Substitutions in a nanobody against triosephosphate isomerase

The target is triosephosphate isomerase from Chlamydia felis: MERKSYVFGNWKMHKTAEEAKDFLSVFCPFVKEISPASIVGIAPSFTTLSACCESIKKMDSSIWLGAQNVHQDSSGAFTGEVSLPMLQEFHVNFVLLGHSECRHIFHEEDSTIALKVGAAARSGVVPVLCIGETLETRESGTTKDVLSNQLILGLAQLPETASVIIAYEPVWAIGTGKVASTADVQEVHAFCREVLSRIFSKEKSETISILYGGSVKADNAEGFARCPDVDGLLVGGASLDPQVFANVVGNFNL

The starting nanobody, numbered sequentially rather than by an antibody scheme, is: EVQLVESGGGLVQPGRSLTLSCAASGFTVSRRFSGWYRQAPGKQRELVAAIRNDLPAYADSVKGRFTISRDNAKNSIYLQMNSLRPEDTALYYCALEERMSGEDPNSVNFYWGQGTQVTVSS

Predicted complex (target, then binder):
Amino acid sequence: MERKSYVFGNWKMHKTAEEAKDFLSVFCPFVKEISPASIVGIAPSFTTLSACCESIKKMDSSIWLGAQNVHQDSSGAFTGEVSLPMLQEFHVNFVLLGHSECRHIFHEEDSTIALKVGAAARSGVVPVLCIGETLETRESGTTKDVLSNQLILGLAQLPETASVIIAYEPVWAIGTGKVASTADVQEVHAFCREVLSRIFSKEKSETISILYGGSVKADNAEGFARCPDVDGLLVGGASLDPQVFANVVGNFNL
Amino acid sequence: EVQLVESGGGLVQPGRSLTLSCAASGFTVSRRFSGWYRQAPGKQRELVAAIRNDLPAYADSVKGRFTISRDNAKNSIYLQMNSLRPEDTALYYCALEERMSGEDPNSVNFYWGQGTQVTVSS
């Protein structure tokens, strides 16, 4: 059974609307020339979604548009929050949920993340559930316990037939320049797939794409593409420059 | 026709234990998702413990103190709560996943009980 492959750029708190338009004017042609087997996407800030949506349409591009978070309720007295109907107005394809920064800087818990995953799935926006262990967890030998808990809790409201993408982000590798070996990444991704087979079924687990979201660069992307259980990348800093990100896309799709 | 009935709540002193049970009728609790949620006054409902295909998971706040289990012969789900604390005071709900025949394959129906109150008095 063939899994879909994804290369997503998480822009985090970067780029104005004008900078996003400039980025896409260069990036969309590069992606078209590469013609990758992977589905390529970007997750801009909320204030930049409209400009990205318009630019993708104008360029007649197949690039997916994502959001960096969402609230579980469709509306309400939640000042500063963004709902799924708001995102769907901009034709958002996916949403990042439980990103390490949301968990560790902004203290989102698995119970809230589960509600968001369920809401996204019911709306037809693909949830990207982010999981990952801290350095302390890895050094204490409890990585598998933490990841298993994050998967089971985060997927609690996901129907068995719904689409989901998993992104594995070892917290100790995000933004630090430290890179997990391909052997370690493959081991963790295979474990996550085993957990998914117990949550759902073996057949379902083989259709779920698991992305790697550590320190990804153009020069290491090819190595991750060779890992049987790495189905794509969630790229941070290397996604901010259109040529650099296009090189990551190209090198993952060789 | 699907019904979930929670029981076993009550007033207990800190450090004591309670066992909550959830009896299901109208469908089978076998290998589907089963979970315990709680809602304290003024707070959002939160997932406390879950079990699917005999694989349990727990919120950080209760890990090591609470144990979820399932008895397929009695069509029931249990929450063993040990070393109870005042912050565990909440209305506890069981929830079960069911797919209704003929429904959208991307939808899930969660059935909720009416809840059982647990009060831990210091």
């Amino acid at each position: 059974m063939e899994r879909k492959s994804y290369v997503f750029g998480n822009w985090k708190m970067h780029k104005t609307a004008e900078e996003a338009k400039d980025f896409l004017s260069v990036f969309c042609p590069f992606v078209k020339e590469i013609s990758p087997a992977s589905i390529v996407g970007i997750a801009p800030s909320f204030t930049t979604l409209s400009a990205c949506c318009e630019s993708i349409k104008k360029m007649d591009s197949s690039i997916w548009l994502g959001a960096q978070n969402v609230h579980q309720d469709s509306s309400g007295a939640f000042t500063g929050e963004v709902s799924l109907p708001m995102l769907q107005e901009f034709h958002v394809n996916f949403v990042l949920l439980g990103h390490s920064e949301c968990r560790h800087i902004f203290h989102e818990e698995d119970s809230t993340i589960a509600l968001k995953v369920g809401a996204a799935a019911r709306s037809g926006v693909v949830p990207v559930l982010c999981i990952g262990e801290t350095l302390e967890t890895r050094e204490s030998g409890t990585t598998k316990d933490v990841l298993s808990n994050q998967l089971i809790l985060g997927l609690a409201q996901l129907p068995e037939t719904a689409s989901v993408i998993i992104a594995y982000e070892p917290v100790w590798a995000i933004g630090t320049g430290k890179v997990a070996s391909t052997a370690d990444v493959q081991e963790v991704h295979a474990f996550c797939r085993e957990v998914l087979s117990r949550i759902f079924s073996k057949e379902k687990s083989e259709t779920i794409s698991i992305l790697y979201g550590g320190s990804v660069k153009a020069d290491n992307a090819e190595g991750f593409a060779r890992c049987p259980d790495v189905d794509g990348l969630l790229v941070g800093g290397a996604s901010l420059d259109p040529q650099v990100f296009a090189n990551v896309v190209g090198n993952f799709n060789l | 026709e699907v019904q979930l009935v929670e029981s076993g709540g009550g007033l207990v002193q800190p450090g004591r234990s309670l066992t909550l049970s959830c009896a299901a009728s109208g469908f089978t609790v076998s290998r589907r998702f089963s979970g315990w949620y709680r809602q304290a006054p003024g707070k959002q409902r939160e997932l406390v413990a879950a079990i699917r295909n005999d694989l349990p998971a727990y919120a950080d706040s209760v890990k090591g103190r609470f144990t979820i289990s399932r008895d397929n012969a009695k069509n029931s789900i249990y929450l063993q709560m040990n070393s109870l604390r005042p912050e565990d005071t909440a209305l506890y709900y069981c929830a079960l996943e069911e797919r209704m025949s003929g429904e959208d394959p991307n939808s899930v129906n969660f059935y909720w009980g009416q809840g059982t109150q647990v009060t831990v008095s210091s």

All structures and changes in binding described here come from computation, not from experiment.

The first variant, Leu55→Phe with Tyr58→Ile in CDR2, is predicted to weaken binding. In the parent sequence, Leu55 rests against the target's Ile152 and Arg198, and Tyr58 hydrogen-bonds through its backbone to the target's Asn149. The variant cannot be placed reliably on the target, so crowding by the larger phenylalanine is only a possible explanation.

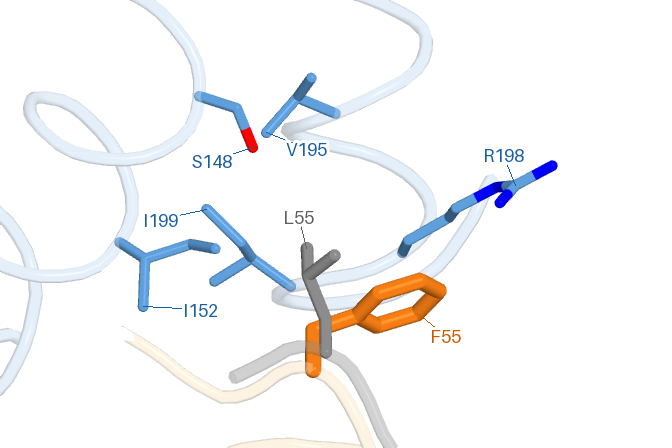
Leu55→Phe near the target's Ile152 and Arg198, with the old side chain gray, the new one orange and target residues blue. These views use one predicted model apiece and draw its polar contacts as dashes; the text counts only contacts that most of the models share.

Predicted affinity is also lower with Leu55→Asn and Pro56→Trp. Asparagine puts a polar amide where leucine offers a nonpolar surface, while tryptophan replaces a CDR2 proline that only grazes the target's Asn149 and Ile152. No dependable binding geometry emerges; lost packing or an altered loop shape could be responsible.

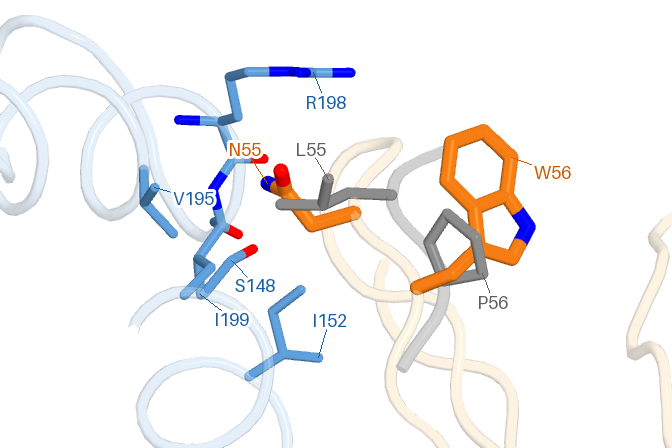
Leu55→Asn and Pro56→Trp laid onto the parent's pose, beside the target's Ile152 and Arg198.

Pairing Asp54→Tyr with Leu55→Val in CDR2 gives a predicted loss. Asp54 has little contact with the target's Arg198, and the variant's placement is uncertain. Valine keeps position 55 hydrophobic, but may be too short to reach across the target's Ile152 and Arg198 as leucine does.

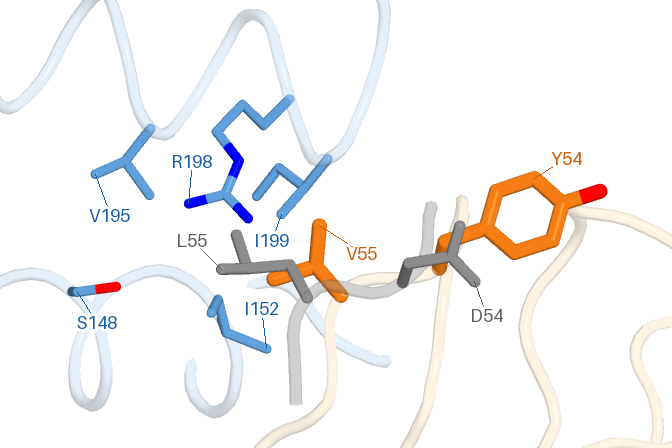
Asp54→Tyr and Leu55→Val with the target's Ile152, Arg198 and Ile199.

In CDR3, Asn106→Leu with Asn109→Tyr is predicted to strengthen binding. Asn106 only brushes the target's Pro159, Thr161 and Ala162, whereas leucine settles against Ala162, a nonpolar partner for its methyl group. The binder's Val108 also gains packing against the target's Gln157 and Leu158. Position 109 makes no lasting contact before or after, so leucine is the likelier contributor, though the two are not tested apart. This variant becomes the parent sequence.

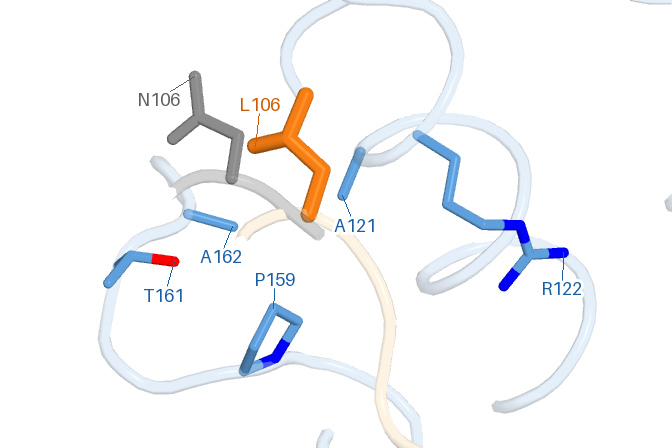
Asn106→Leu among the target's Arg122, Pro159, Thr161 and Ala162.

Glu103→Ser with Ser107→Val, also in CDR3, is computed to be favorable. Ser107 skims the target's Arg122 and Pro159, while valine packs against Arg122. Arginine carries a hydrocarbon stretch beneath its charged tip, which can suit a small hydrophobic neighbor. Position 103 stays without a steady contact, although removing its charge could matter indirectly. Both substitutions are carried forward.

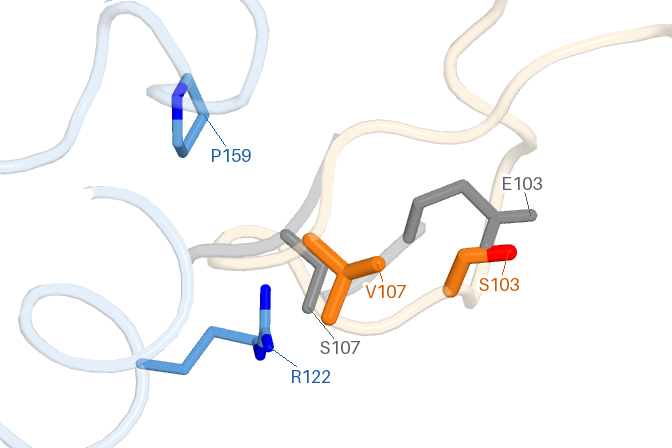
Ser107→Val and Glu103→Ser with the target's Arg122 and Pro159.

Combining Arg52→Gln in CDR2 with Phe110→Tyr in CDR3 is predicted to destabilize the complex. Glutamine keeps arginine's packing against the target's Ile199 and adds a hydrogen bond to its backbone. Phe110 lightly touches the target's Ala156 and Gln157, and tyrosine bonds to the Ala156 backbone. These contacts do not explain the loss, but a new hydrogen bond need not pay off, since its partners must first give up water.

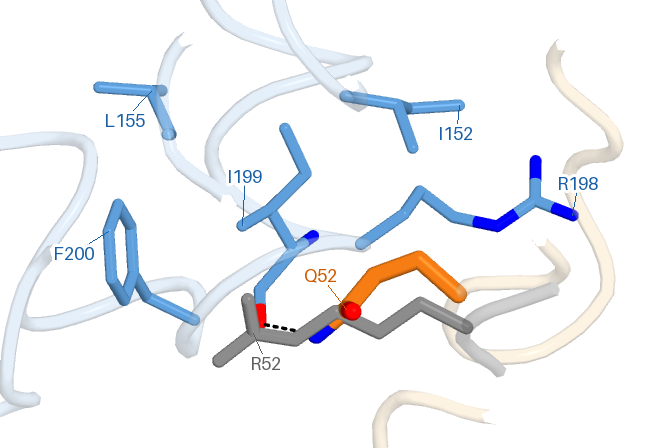
Arg52→Gln beside the target's Ile152, Ile199 and Phe200.

Tyr58→Ser in CDR2 and Asp104→Asn in CDR3 together bring a predicted gain. Serine keeps the main-chain hydrogen bond to the target's Asn149, which needs no aromatic ring, and position 104 has no persistent contact in either form. Elsewhere, the binder's framework residue Leu47 gains a backbone hydrogen bond to the target's Ser111. A smaller residue at 58 may let the binder seat better, or the lost negative charge may help. The parent sequence takes on both substitutions.

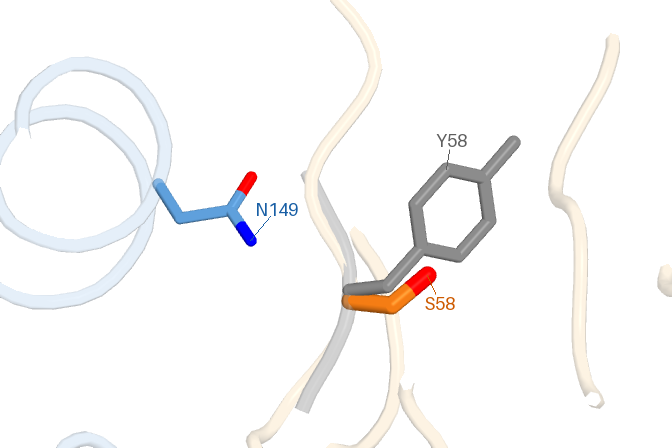
Tyr58→Ser next to the target's Asn149.

With Pro56→His and Ala57→Phe in CDR2, predicted affinity is far lower. Pro56 is peripheral, but Ala57 nestles against the target's Asn149, Ile152 and Leu153. A site that fits a methyl group probably has no room for a phenyl ring, though the variant yields no trustworthy pose to confirm this.

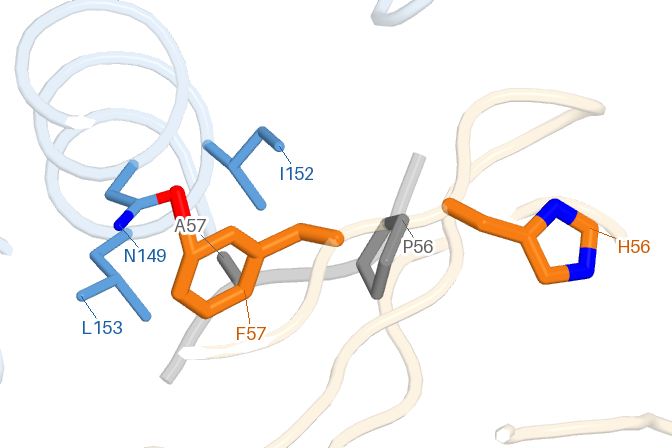
Ala57→Phe and Pro56→His with the target's Asn149, Ile152 and Leu153.

The variant carrying Phe33→Arg in CDR1 and Ser58→Leu in CDR2 is computed to be unfavorable. Phe33 lies against the target's Ala156; arginine trades that packing for hydrogen bonds to the backbone of Ala156 and Leu158. Leu58 retains the bond to the target's Asn149, but the binder's Asn53 stops packing against the target's Arg198. The new polar contacts may not repay the lost packing.

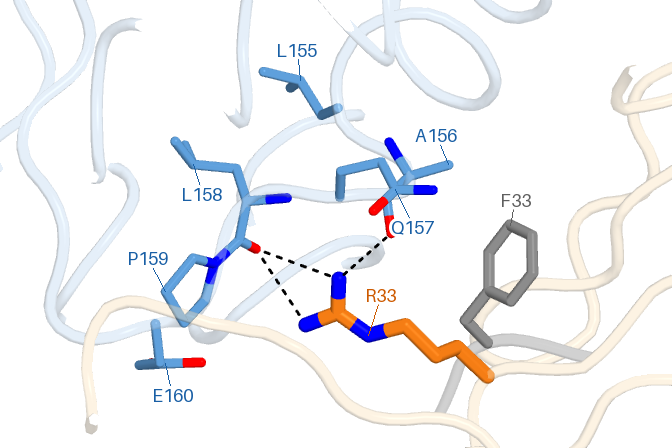
Phe33→Arg along the target's Ala156, Gln157 and Leu158.

Leu55→Ser with Val107→Tyr produces a large predicted loss. Serine hydrogen-bonds to the target's Arg198 but gives up leucine's packing there and on Ile152. Tyrosine still meets the target's Arg122, yet the binder's Pro105 and Leu106 lose their respective holds on the target's Thr161 and Ala162. Both CDR2 and CDR3 are disturbed, so either substitution may contribute.

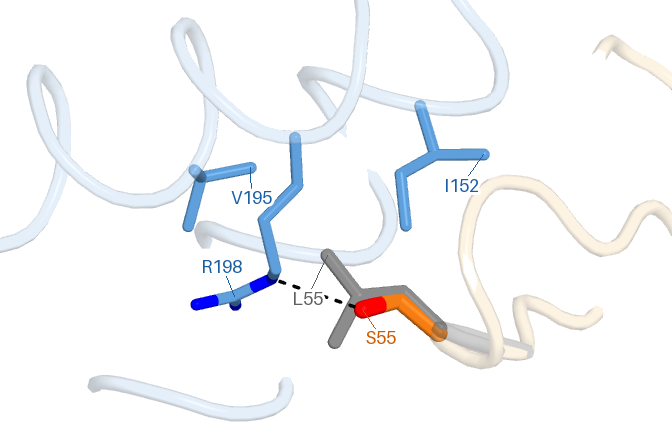
Leu55→Ser near the target's Ile152, Val195 and Arg198.

Arg52→Asn and Asp54→Gln are together predicted to weaken binding. In the current parent sequence, Arg52 lies against the target's Ile152 and Ile199 and hydrogen-bonds to the Ile199 backbone. The shorter asparagine hardly reaches these residues. Position 54 remains marginal beside the target's Arg198, which suggests that lost reach at 52 is the main cost.

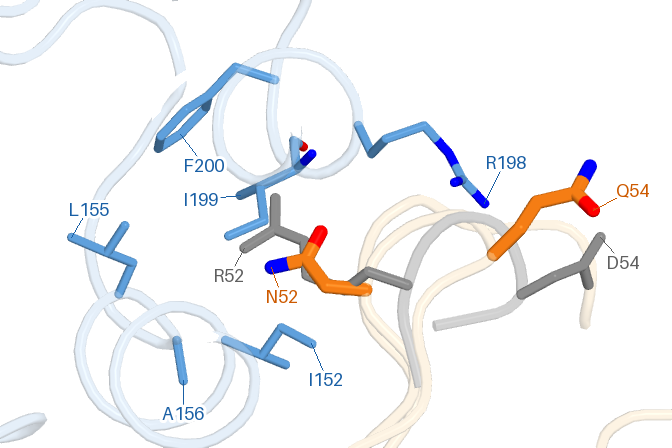
Arg52→Asn and Asp54→Gln with the target's Ile152, Arg198 and Ile199.

Ala57→Thr with Leu106→Gln is predicted to destabilize the complex greatly. Threonine adds a branched, polar side chain where alanine fits against the target's Asn149, Ile152 and Leu153. Glutamine replaces a leucine that now contacts the target's Arg122 as well as Ala162. Crowding and lost hydrophobic contact are both plausible, but the variant's geometry is too uncertain to tell.

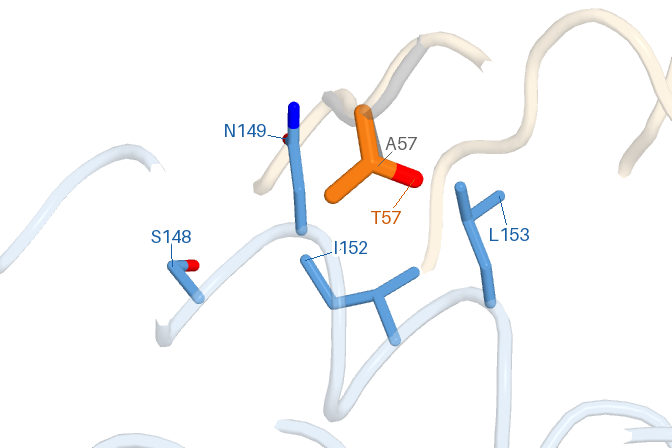
Ala57→Thr laid onto the parent's pose, by the target's Asn149, Ile152 and Leu153.

For Phe33→Tyr with Ser58→Gln, predicted affinity is much lower. Tyrosine preserves the packing against the target's Ala156, and glutamine the backbone bond to its Asn149. The differences lie elsewhere: the binder's Leu47 loses its hydrogen bond to the target's Ser111, and the binder's Leu106 leaves the target's Arg122. Contacts at the substituted positions do not account for so large an effect.

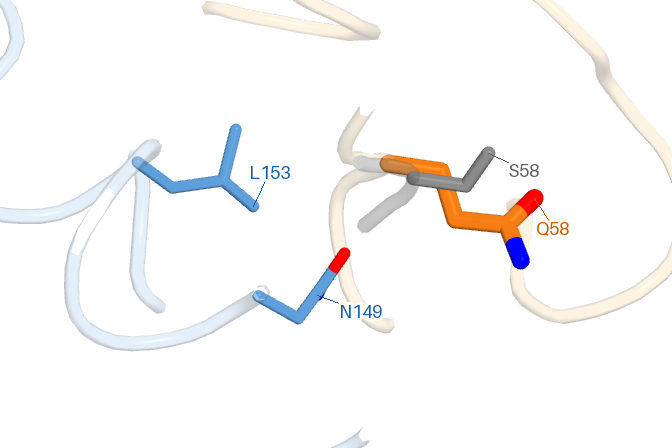
Ser58→Gln beside the target's Asn149 and Leu153.

Val107→Leu with Val108→Asp is computed to be strongly unfavorable. In the parent sequence, Val107 meets the target's Arg122, and Val108 covers its Gln157, Leu158 and Pro159. Neither replacement holds a contact, and a charged aspartate probably suits this largely nonpolar patch poorly. The binder's Leu47, Pro105 and Leu106 also lose interactions, and new contacts from its Tyr37 and Phe110 to the target's Gln157 do not appear to compensate.

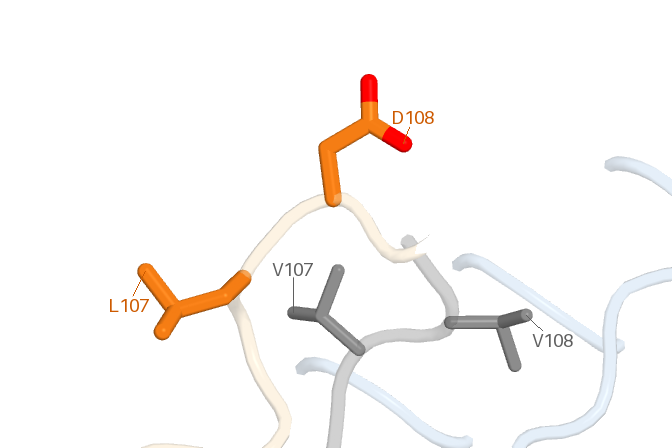
Val108→Asp and Val107→Leu, with the parent binder laid onto the variant's pose.

Ala59→Tyr in CDR2 with Val107→Ile in CDR3 is predicted to weaken binding sharply. Ala59 scarcely meets the target's Leu153, whereas tyrosine packs against its Asp110, Ser111, Ala114 and Leu153 and bonds to the Leu153 backbone. However, the binder shifts: Ile107 lacks valine's contact with the target's Arg122, and Leu47 loses its bond to the target's Ser111 and its packing against Leu153. The tyrosine may win local contacts at the expense of the overall fit.

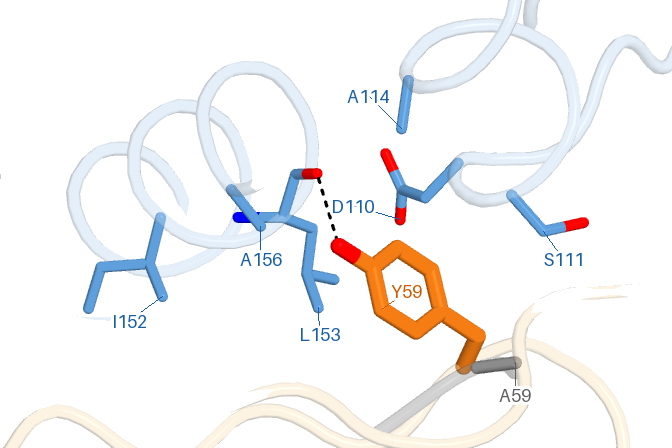
Ala59→Tyr near the target's Asp110, Ser111, Ala114 and Leu153, with the parent binder laid onto the variant's pose.

The best design overall carries Tyr58→Ser, Glu103→Ser, Asp104→Asn, Asn106→Leu, Ser107→Val and Asn109→Tyr. Its predicted affinity is far higher than that of the starting nanobody, and its interface is modelled with moderate confidence.

Its sequence is: EVQLVESGGGLVQPGRSLTLSCAASGFTVSRRFSGWYRQAPGKQRELVAAIRNDLPASADSVKGRFTISRDNAKNSIYLQMNSLRPEDTALYYCALEERMSGSNPLVVYFYWGQGTQVTVSS

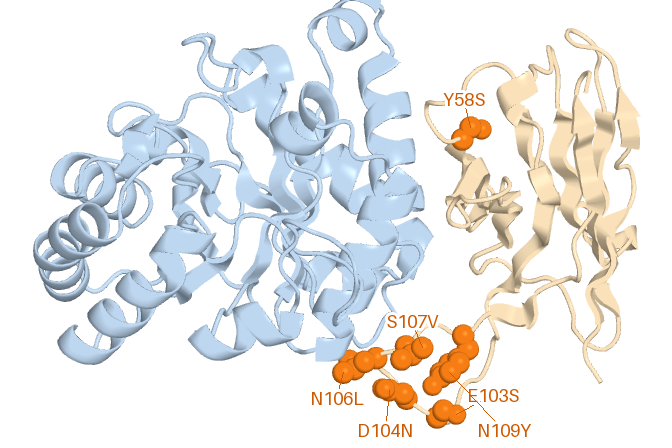
The final complex, with the target pale blue, the binder pale orange and side chains that differ from the start as orange spheres.

The predictions favor a binder that meets this target with closely fitted, mostly nonpolar side chains, although every substitution comes paired with another, so preferences at single positions are inferences. In CDR2, they favor leucine at 55 against the target's Ile152 and Arg198, a small alanine at 57 against its Asn149, Ile152 and Leu153, and a long arginine at 52 reaching its Ile199. Position 58 binds through its backbone, and serine there is part of the best combination. The binder's Phe33 and Leu47 add support at the target's Ala156 and at its Ser111 and Leu153, respectively.

In CDR3, the predictions favor an aliphatic run: Leu106 against the target's Arg122 and Ala162, Val107 against Arg122, and Val108 across the target loop from Gln157 to Pro159. They disfavor variants that add bulk at 57, 59 or 107, reshape Leu55, or put polar or charged groups at 55, 106 or 108. Above all, they favor preserving the packing of both loops over adding hydrogen bonds at its expense.